An antibody against probable small nuclear ribonucleoprotein G faced a mixed chemical problem at this site: the strands present hydrophobic side chains right beside charged groups and exposed backbone. Covering the greasy parts risks stripping water from polar atoms that then need new partners.

Target sequence: MSKAHPPEVKKYMDKRMMLKLNGGRAVTGILRGFDPFMNVVLDDTVEECKDNTKNNIGMVVIRGNSIVMVEALDRV

Starting antibody Fv: VH: QVQLVQSGAEVKKPGASVKVSCKASGYDLAFAFTHWVRQAPGQGLEWMGYILSLFNIIKYNEKFRGKATMTSDTSASTAYMELSSLRSDDTAVYYCARNSDLRRYMGYWGQGTTVTVSS VL: DIVMTQSPSTLSASVGDRVTITCKASQDISSNLAWYQQKPGKAPKLLISDASTLESGVPSRFSGSGSGTEFTLTISSLQPDDFATYFCQQYYNNSYTFGQGTKLEIK

A model of the two together, with the target as the first chain:
């Protein structure tokens, strides 16, 4: 899924997803919620920093307009 | 331009309840975690919980489960924290705070609400 | 719960001194640590996020370092405005704990 609508994302509730964000940021976390505008809540979230370090940032909200790409990682 | 303005000081008797408000401006309350933090006189900071109005996600510090109730009204841009069955050791300053960016560290704070419980 | 322990509890120093405050976590929290400054009667003010990131508008004499379980806040040349209480706070994986605070006093 490079860019998804909310109905396509619904089936991935409680699955680990990777989001590429504006500005080259990337986060990976478990999808806990979303809305029609692709605002999402991730849990157990890891941020991949530009220096290749990984930060555990817990539960976060991601604004839909910041999402460039979505990939489901669980049940591959 | 982000601002959190809390309701004024309260003096209460034991057994009463109090509802503290936190009015948010400069952002959409629904998309932020609003935290509540207490500070008893001469003491440190103690995290009480958060609410995210988007999807109605609420987490309490277990110490305050049953004591504190967190709600919000996004149309009024206001978060609330109600304390029930007040005791003298509930006397404290209560802060609301908002996360910064993707992280849940607290970049924006209300001015605090002093709740005094005395007989 | 992740326990955050600050040292020292109270620190006496003079204007111009270099001071260091330490915060220890009871488990590895990576870099999920913030530092706050609080003056009497005021709300805490965020100084440092992610262990070492200086917040906008915070003087460059403040710096943070550390990762894992040990973290430091350093003030390179103490100013009169810096006498306050300092708190660390962890935010690892949906958990939130403040250190007990370090009161920085005029010597």
């Amino acid at each position: 899924m490079s860019k998804a609508h909310p109905p396509e994302v619904k089936k991935y509730m409680d699955k680990r997803m990777m989001l590429k964000l504006n500005g080259g940021r990337a986060v990976t976390g478990i999808l806990r919620g979303f809305d029609p505008f692709m605002n999402v809540v991730l849990d157990d979230t890891v941020e991949e920093c530009k220096d290749n370090t990984k930060n555990n940032i817990g539960m976060v909200v991601i604004r839909g307009n910041s999402i460039v790409m979505v990939e489901a990682l669980d049940r591959v | 331009q982000v601002q959190l303005v809390q309701s004024g000081a309260e003096v209460k008797k034991p057994g009463a309840s109090v509802k503290v408000s936190c009015k948010a401006s400069g952002y959409d309350l629904a998309f932020a975690f609003t935290h509540w933090v207490r500070q008893a006189p001469g003491q440190g900071l103690e995290w009480m919980g958060y609410i995210l109005s988007l999807f109605n996600i609420i987490k309490y510090n277990e110490k305050f489960r049953g004591k504190a109730t967190m709600t919000s009204d996004t149309s009024a841009s206001t978060a609330y924290m109600e304390l029930s069955s007040l005791r003298s050791d509930d006397t404290a300053v209560y802060y609301c705070a908002r996360n910064s960016d993707l992280r849940r560290y607290m970049g924006y704070w209300g001015q605090g609400t002093t709740v005094t419980v005395s007989s | 719960d992740i326990v955050m322990t600050q040292s020292p509890s109270t620190l006496s120093a003079s204007v111009g001194d270099r001071v260091t405050i330490t915060c220890k976590a009871s488990q590895d929290i990576s870099s999920n640590l913030a530092w706050y400054q609080q003056k009497p009667g005021k709300a805490p003010k965020l100084l440092i996020s992610d262990a070492s990131t200086l917040e906008s508008g915070v003087p460059s004499r403040f710096s943070g370092s550390g990762s894992g379980t040990e973290f430091t806040l350093t003030i390179s040349s103490l100013q009169p405005d810096d006498f306050a209480t300092y708190f660390c706070q962890q935010y690892y994986n949906n958990s939130y704990t403040f250190g007990q605070g370090t009161k920085l006093e005029i010597k």

Every structure here, and every call on whether a mutation helped, hurt or did nothing, was computed rather than measured. Numbering is sequential along each chain and follows no antibody scheme. Each variant was made from the best design so far, which I call the template.

When it came to heavy-chain F55->E, predicted binding got worse. In CDR-H2, the phenylalanine had rested against target G33, F34, D35 and V41. The glutamate variant could not be modelled reliably, but trading a ring for a negative charge near target V41 and D35 plausibly cost packing and added repulsion.

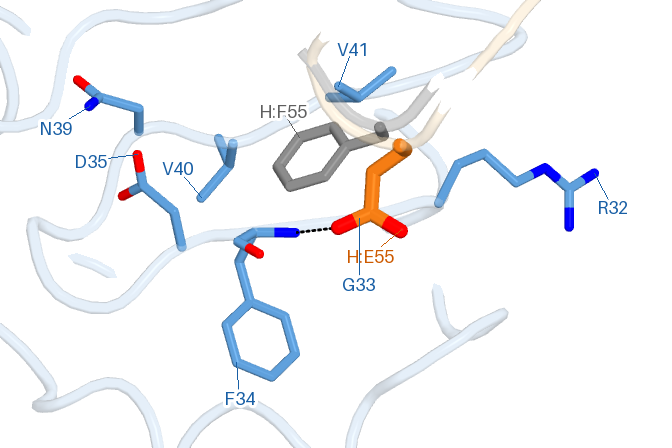
Heavy-chain F55->E, with the old side chain gray, the new one orange, and target residues including G33, F34, D35 and V41 blue. Here and below, any dashes link polar atoms that lie close in one sampled model; the discussion ignores those that don't recur across predictions.

Consider heavy-chain F31->W. Relative to the template, predicted affinity was lowered. This CDR-H1 phenylalanine had lain against target N39 and R63. The larger indole may have been hard to accommodate, though there was no trustworthy structure to check that against.

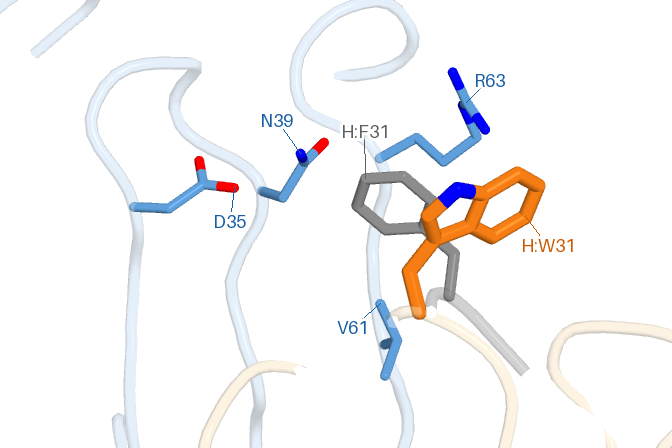
Heavy-chain F31->W with target D35, N39, V61 and R63.

The light-chain Y92->N variant was built next, and it was the stronger predicted binder, becoming the template. The CDR-L3 tyrosine had leaned on target N56, which the asparagine only grazed. Meanwhile, light-chain N94 gained packing against target G58 and a hydrogen bond to the target M59 backbone, so the benefit may have come from how the rest of the loop settled.

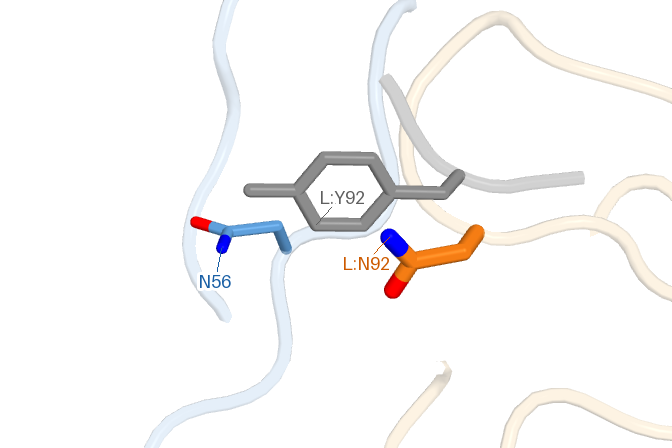
Light-chain Y92->N beside target N56.

Heavy-chain D101->E left computed binding about flat, and the template kept its aspartate. That CDR-H3 residue had formed a salt bridge with target R25, whereas the longer glutamate merely brushed target V60, V61 and R63. Heavy-chain L102 picked up target V60 while light-chain N94 lost target G58. The gain may have offset the losses, but the contacts did not clearly explain the tie.

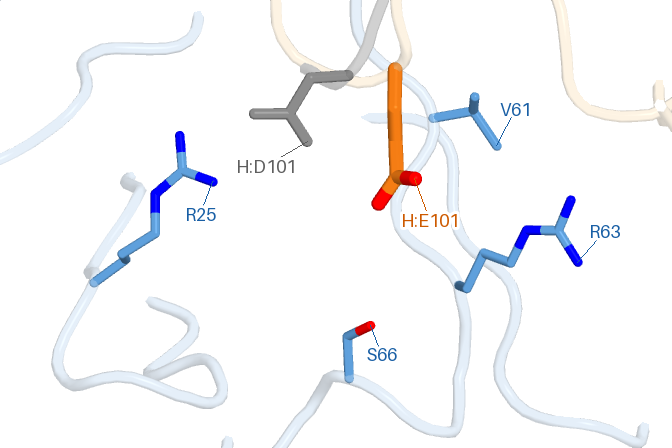
Heavy-chain D101->E with target R25, V61, R63 and S66.

With heavy-chain F31->L + R104->K in place, the antibody was predicted to bind far more tightly, and both mutations were carried forward. Leucine kept the contact with target N39 and gave up R63. Lysine kept the hydrogen bond to the target M59 backbone but dropped arginine's backbone bond and packing at target I57. Heavy-chain R103 also gained contact with target N55. A mostly sparser interface did not readily explain so large a gain, and this variant alone could not divide the credit.

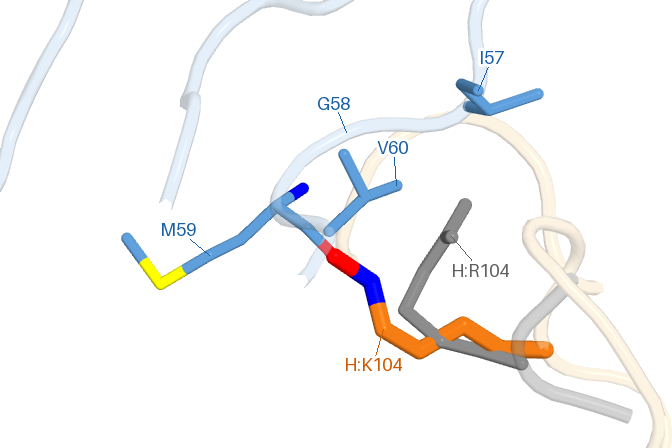
Heavy-chain R104->K with target I57, G58, M59 and V60.

The heavy-chain L102->M variant's modelled grip was looser than the template's. Leucine had skimmed a largely hydrophobic patch, where methionine pressed against target V27, I57, V60 and I62. Next door, however, heavy-chain R103 lost its packing on target N55 and I57. Filling the patch may have displaced a useful neighbor.

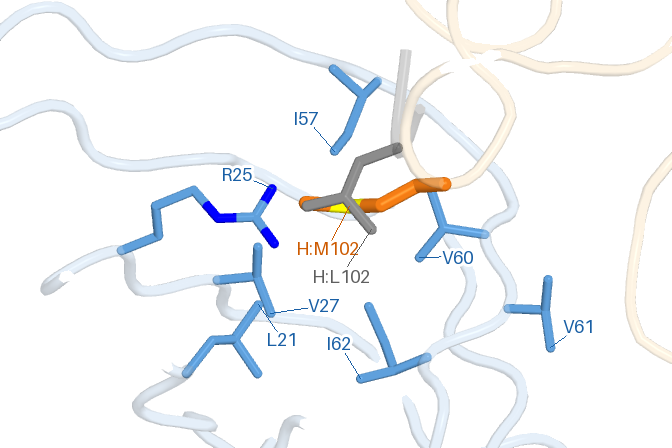
Heavy-chain L102->M with target residues including V27, I57, V60 and I62.

As for heavy-chain D101->H, predicted binding got worse. The salt bridge to target R25 disappeared, histidine hardly reached target R63, and heavy-chain R103 came off target I57. Glutamate had lost the same bridge without a clear penalty, so the missing negative charge or the disturbed neighbor may have mattered more than the bridge itself.

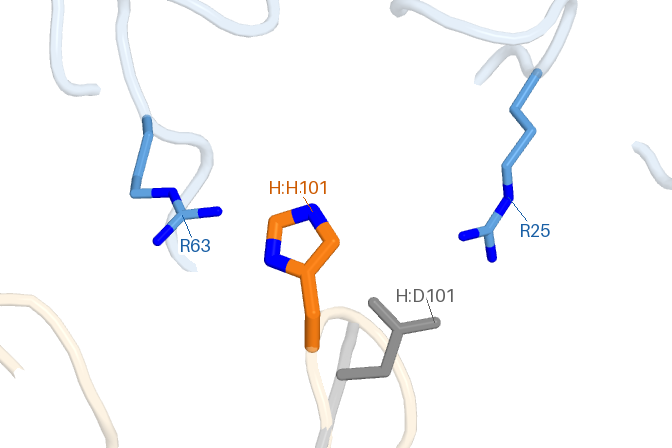
Heavy-chain D101->H with target R25 and R63.

Consider heavy-chain L52->T + R103->N. Computed affinity fell far below the template's. Threonine lost leucine's contact with target V61. Asparagine bonded to the target M59 backbone, giving up arginine's salt bridge to target E47 and its packing on target N55 and I57. Heavy-chain K104 switched from that backbone to a salt bridge with E47, heavy-chain L102 packed against E47, and heavy-chain D101 came close to the same acid. Lost packing and charge repulsion could both have contributed, but neither mutation was tested alone.

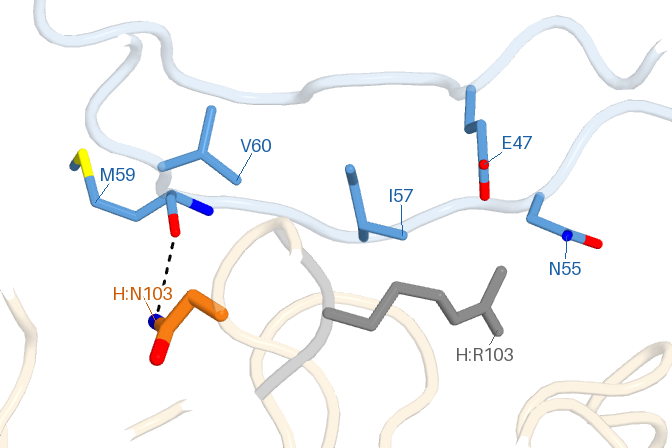
Heavy-chain R103->N with target E47, N55, I57, M59 and V60.

The heavy-chain F55->Q variant was built from the same template and was predicted to be much the weaker binder. Glutamine still touched target G33 and V41 but lost F34. Heavy-chain I57 left target V41, and the bridge from heavy-chain D101 to target R25 broke. New contacts, from heavy-chain L54 to target V41 and light-chain N93 to the target G58 backbone, did not compensate. Since a neutral replacement also failed, the ring itself probably mattered.

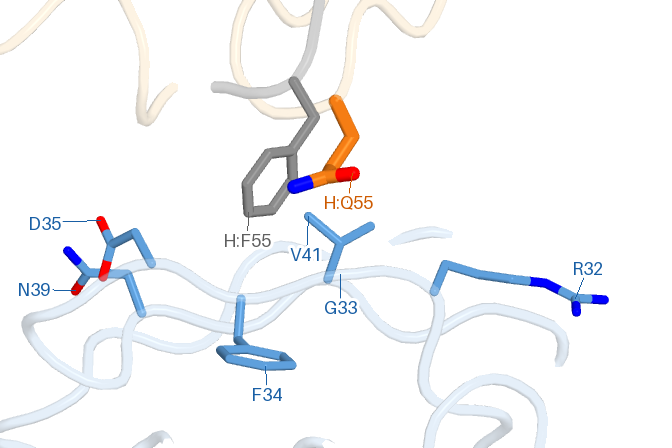
Heavy-chain F55->Q with target residues including G33, F34 and V41.

Heavy-chain L52->K + light-chain N93->L sent predicted binding sharply down. In the template, the leucine had covered target V61 and the asparagine had made a backbone-to-backbone hydrogen bond with target N56. No dependable structure emerged for the variant. A charge placed against valine was a reasonable suspect, though an unconfirmed one.

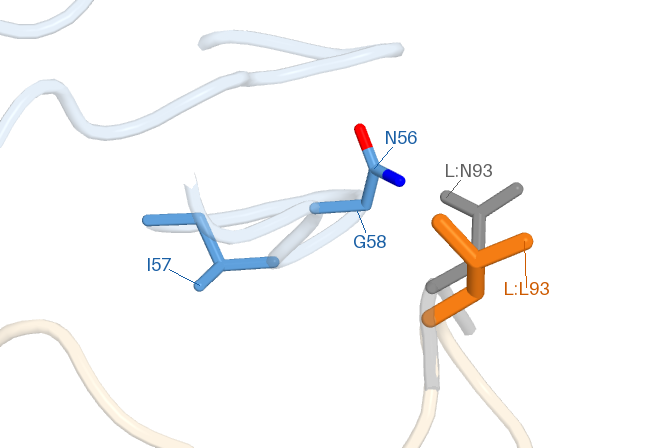
Light-chain N93->L with target N56, I57 and G58.

With light-chain N32->L in place, the antibody was expected to bind more tightly, and this became the template. The CDR-L1 asparagine had hydrogen-bonded to the target N56 backbone. Leucine instead lay against target N55, which also gained a hydrogen bond from light-chain S30. Heavy-chain R103 lost its contact with that residue, and light-chain N94 lost its bond to target M59. Nonpolar packing with a polar partner alongside apparently suited target N55 well enough to cover those losses.

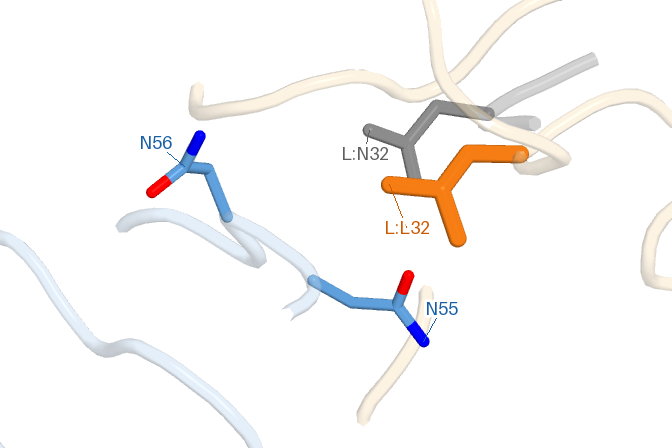
Light-chain N32->L with target N55 and N56.

The heavy-chain F33->W + light-chain N93->L variant's predicted grip was far looser than before. Tryptophan covered target M59, V60 and V61 just as phenylalanine had. Leucine preserved the packing and backbone bond at target N56, and light-chain N94 even regained its bond to target M59. These contacts did not explain the drop. Both variants containing light-chain N93->L fared badly, but each carried another mutation too.

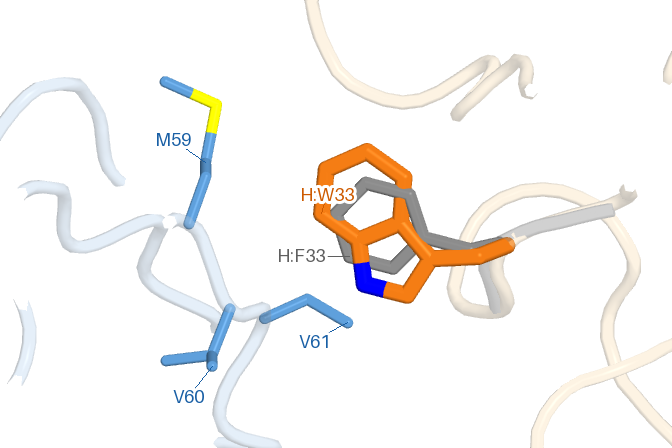
Heavy-chain F33->W with target M59, V60 and V61.

When it came to heavy-chain K104->R, computed binding got worse. Arginine kept the target M59 backbone bond, added one to target I57 and packed against both residues. Heavy-chain L102 gained contact with target R25, and heavy-chain R103 no longer sat near that like charge. All of this looked favorable, so the cause stayed unclear. The reversal did isolate a preference for lysine in this template.

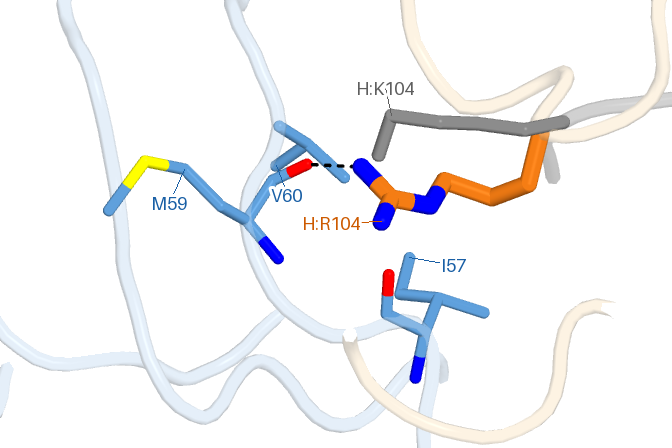
Heavy-chain K104->R with target I57, M59 and V60.

Consider heavy-chain I57->V. Predicted affinity was neither clearly raised nor lowered, and isoleucine stayed. The shorter valine held on to target M59 but lost target V41, suggesting that the latter contact was dispensable.

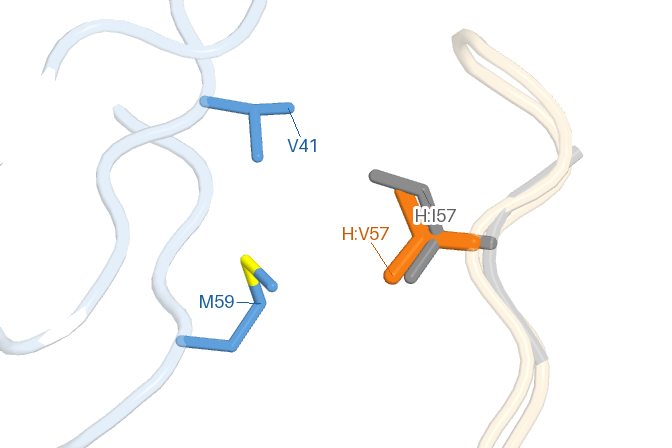
Heavy-chain I57->V with target V41 and M59.

The heavy-chain L52->F + F55->Y variant was built next, and it was modelled as a far weaker binder. The new phenylalanine reached target V41 as well as V61, while tyrosine exchanged packing on target F34 for a hydrogen bond to its backbone. Heavy-chain I57 lost target V41, and heavy-chain L102 gained target I62. Crowding in CDR-H2 or the cost of burying a hydroxyl could have been responsible.

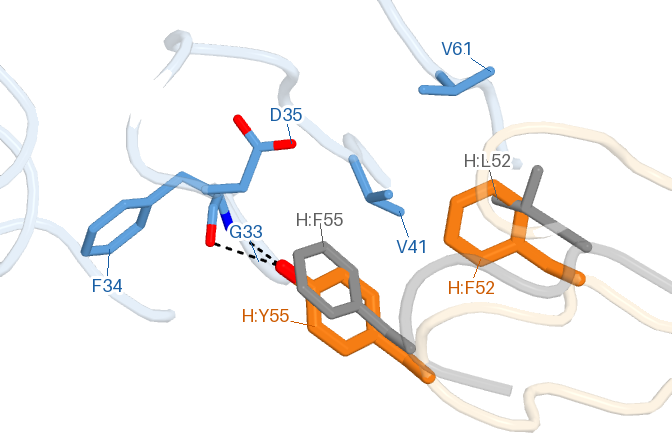
Heavy-chain L52->F + F55->Y with target G33, F34, D35, V41 and V61.

Light-chain N92->Y left predicted binding about level with the template, which kept asparagine. Tyrosine packed against and hydrogen-bonded to target N56, where asparagine had made only glancing contact. The earlier advantage of asparagine therefore seemed to depend on surroundings that had since changed.

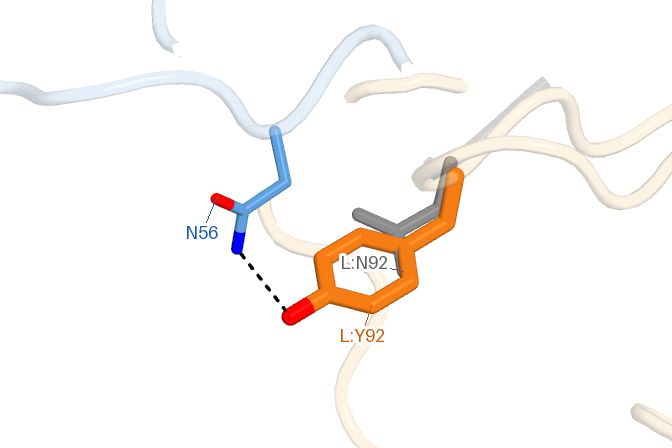
Light-chain N92->Y beside target N56.

The best design carried heavy-chain F31->L + R104->K and light-chain N32->L + Y92->N. It was predicted to bind far better than the starting Fv, with a confidently modelled interface.

Final sequence: VH: QVQLVQSGAEVKKPGASVKVSCKASGYDLALAFTHWVRQAPGQGLEWMGYILSLFNIIKYNEKFRGKATMTSDTSASTAYMELSSLRSDDTAVYYCARNSDLRKYMGYWGQGTTVTVSS VL: DIVMTQSPSTLSASVGDRVTITCKASQDISSLLAWYQQKPGKAPKLLISDASTLESGVPSRFSGSGSGTEFTLTISSLQPDDFATYFCQQYNNNSYTFGQGTKLEIK

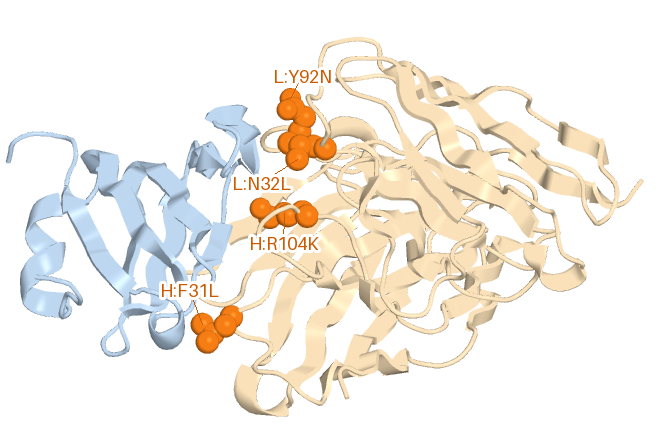
The final complex, with the target pale blue, the binder pale orange and side chains that differ from the start as orange spheres.

Overall, the predictions favored hydrophobic cover from heavy-chain F33, L52, F55 and I57 across target G33, F34, V41 and M59 through V61. Heavy-chain position 55 did best with phenylalanine, while 57 accepted isoleucine or valine. In CDR-H3 they favored an acid at 101, leucine over methionine at 102, and lysine over arginine at 104, facing the target M59 backbone, with heavy-chain R103 retained against target E47. Light-chain position 32 did better with leucine against target N55, light-chain N93 paired its backbone with target N56, and light-chain 92 ultimately accepted asparagine or tyrosine. Heavy-chain L31 belonged to the best design, though its own contribution was never isolated.

The predictions argued against glutamate or glutamine at heavy-chain 55, tryptophan at heavy-chain 31 and histidine at heavy-chain 101. Replacements of heavy-chain F33, L52 and R103 or light-chain N93 also looked risky, as did tyrosine at heavy-chain 55, though those came only in pairs. Extra contacts alone were a poor guide to better predicted binding.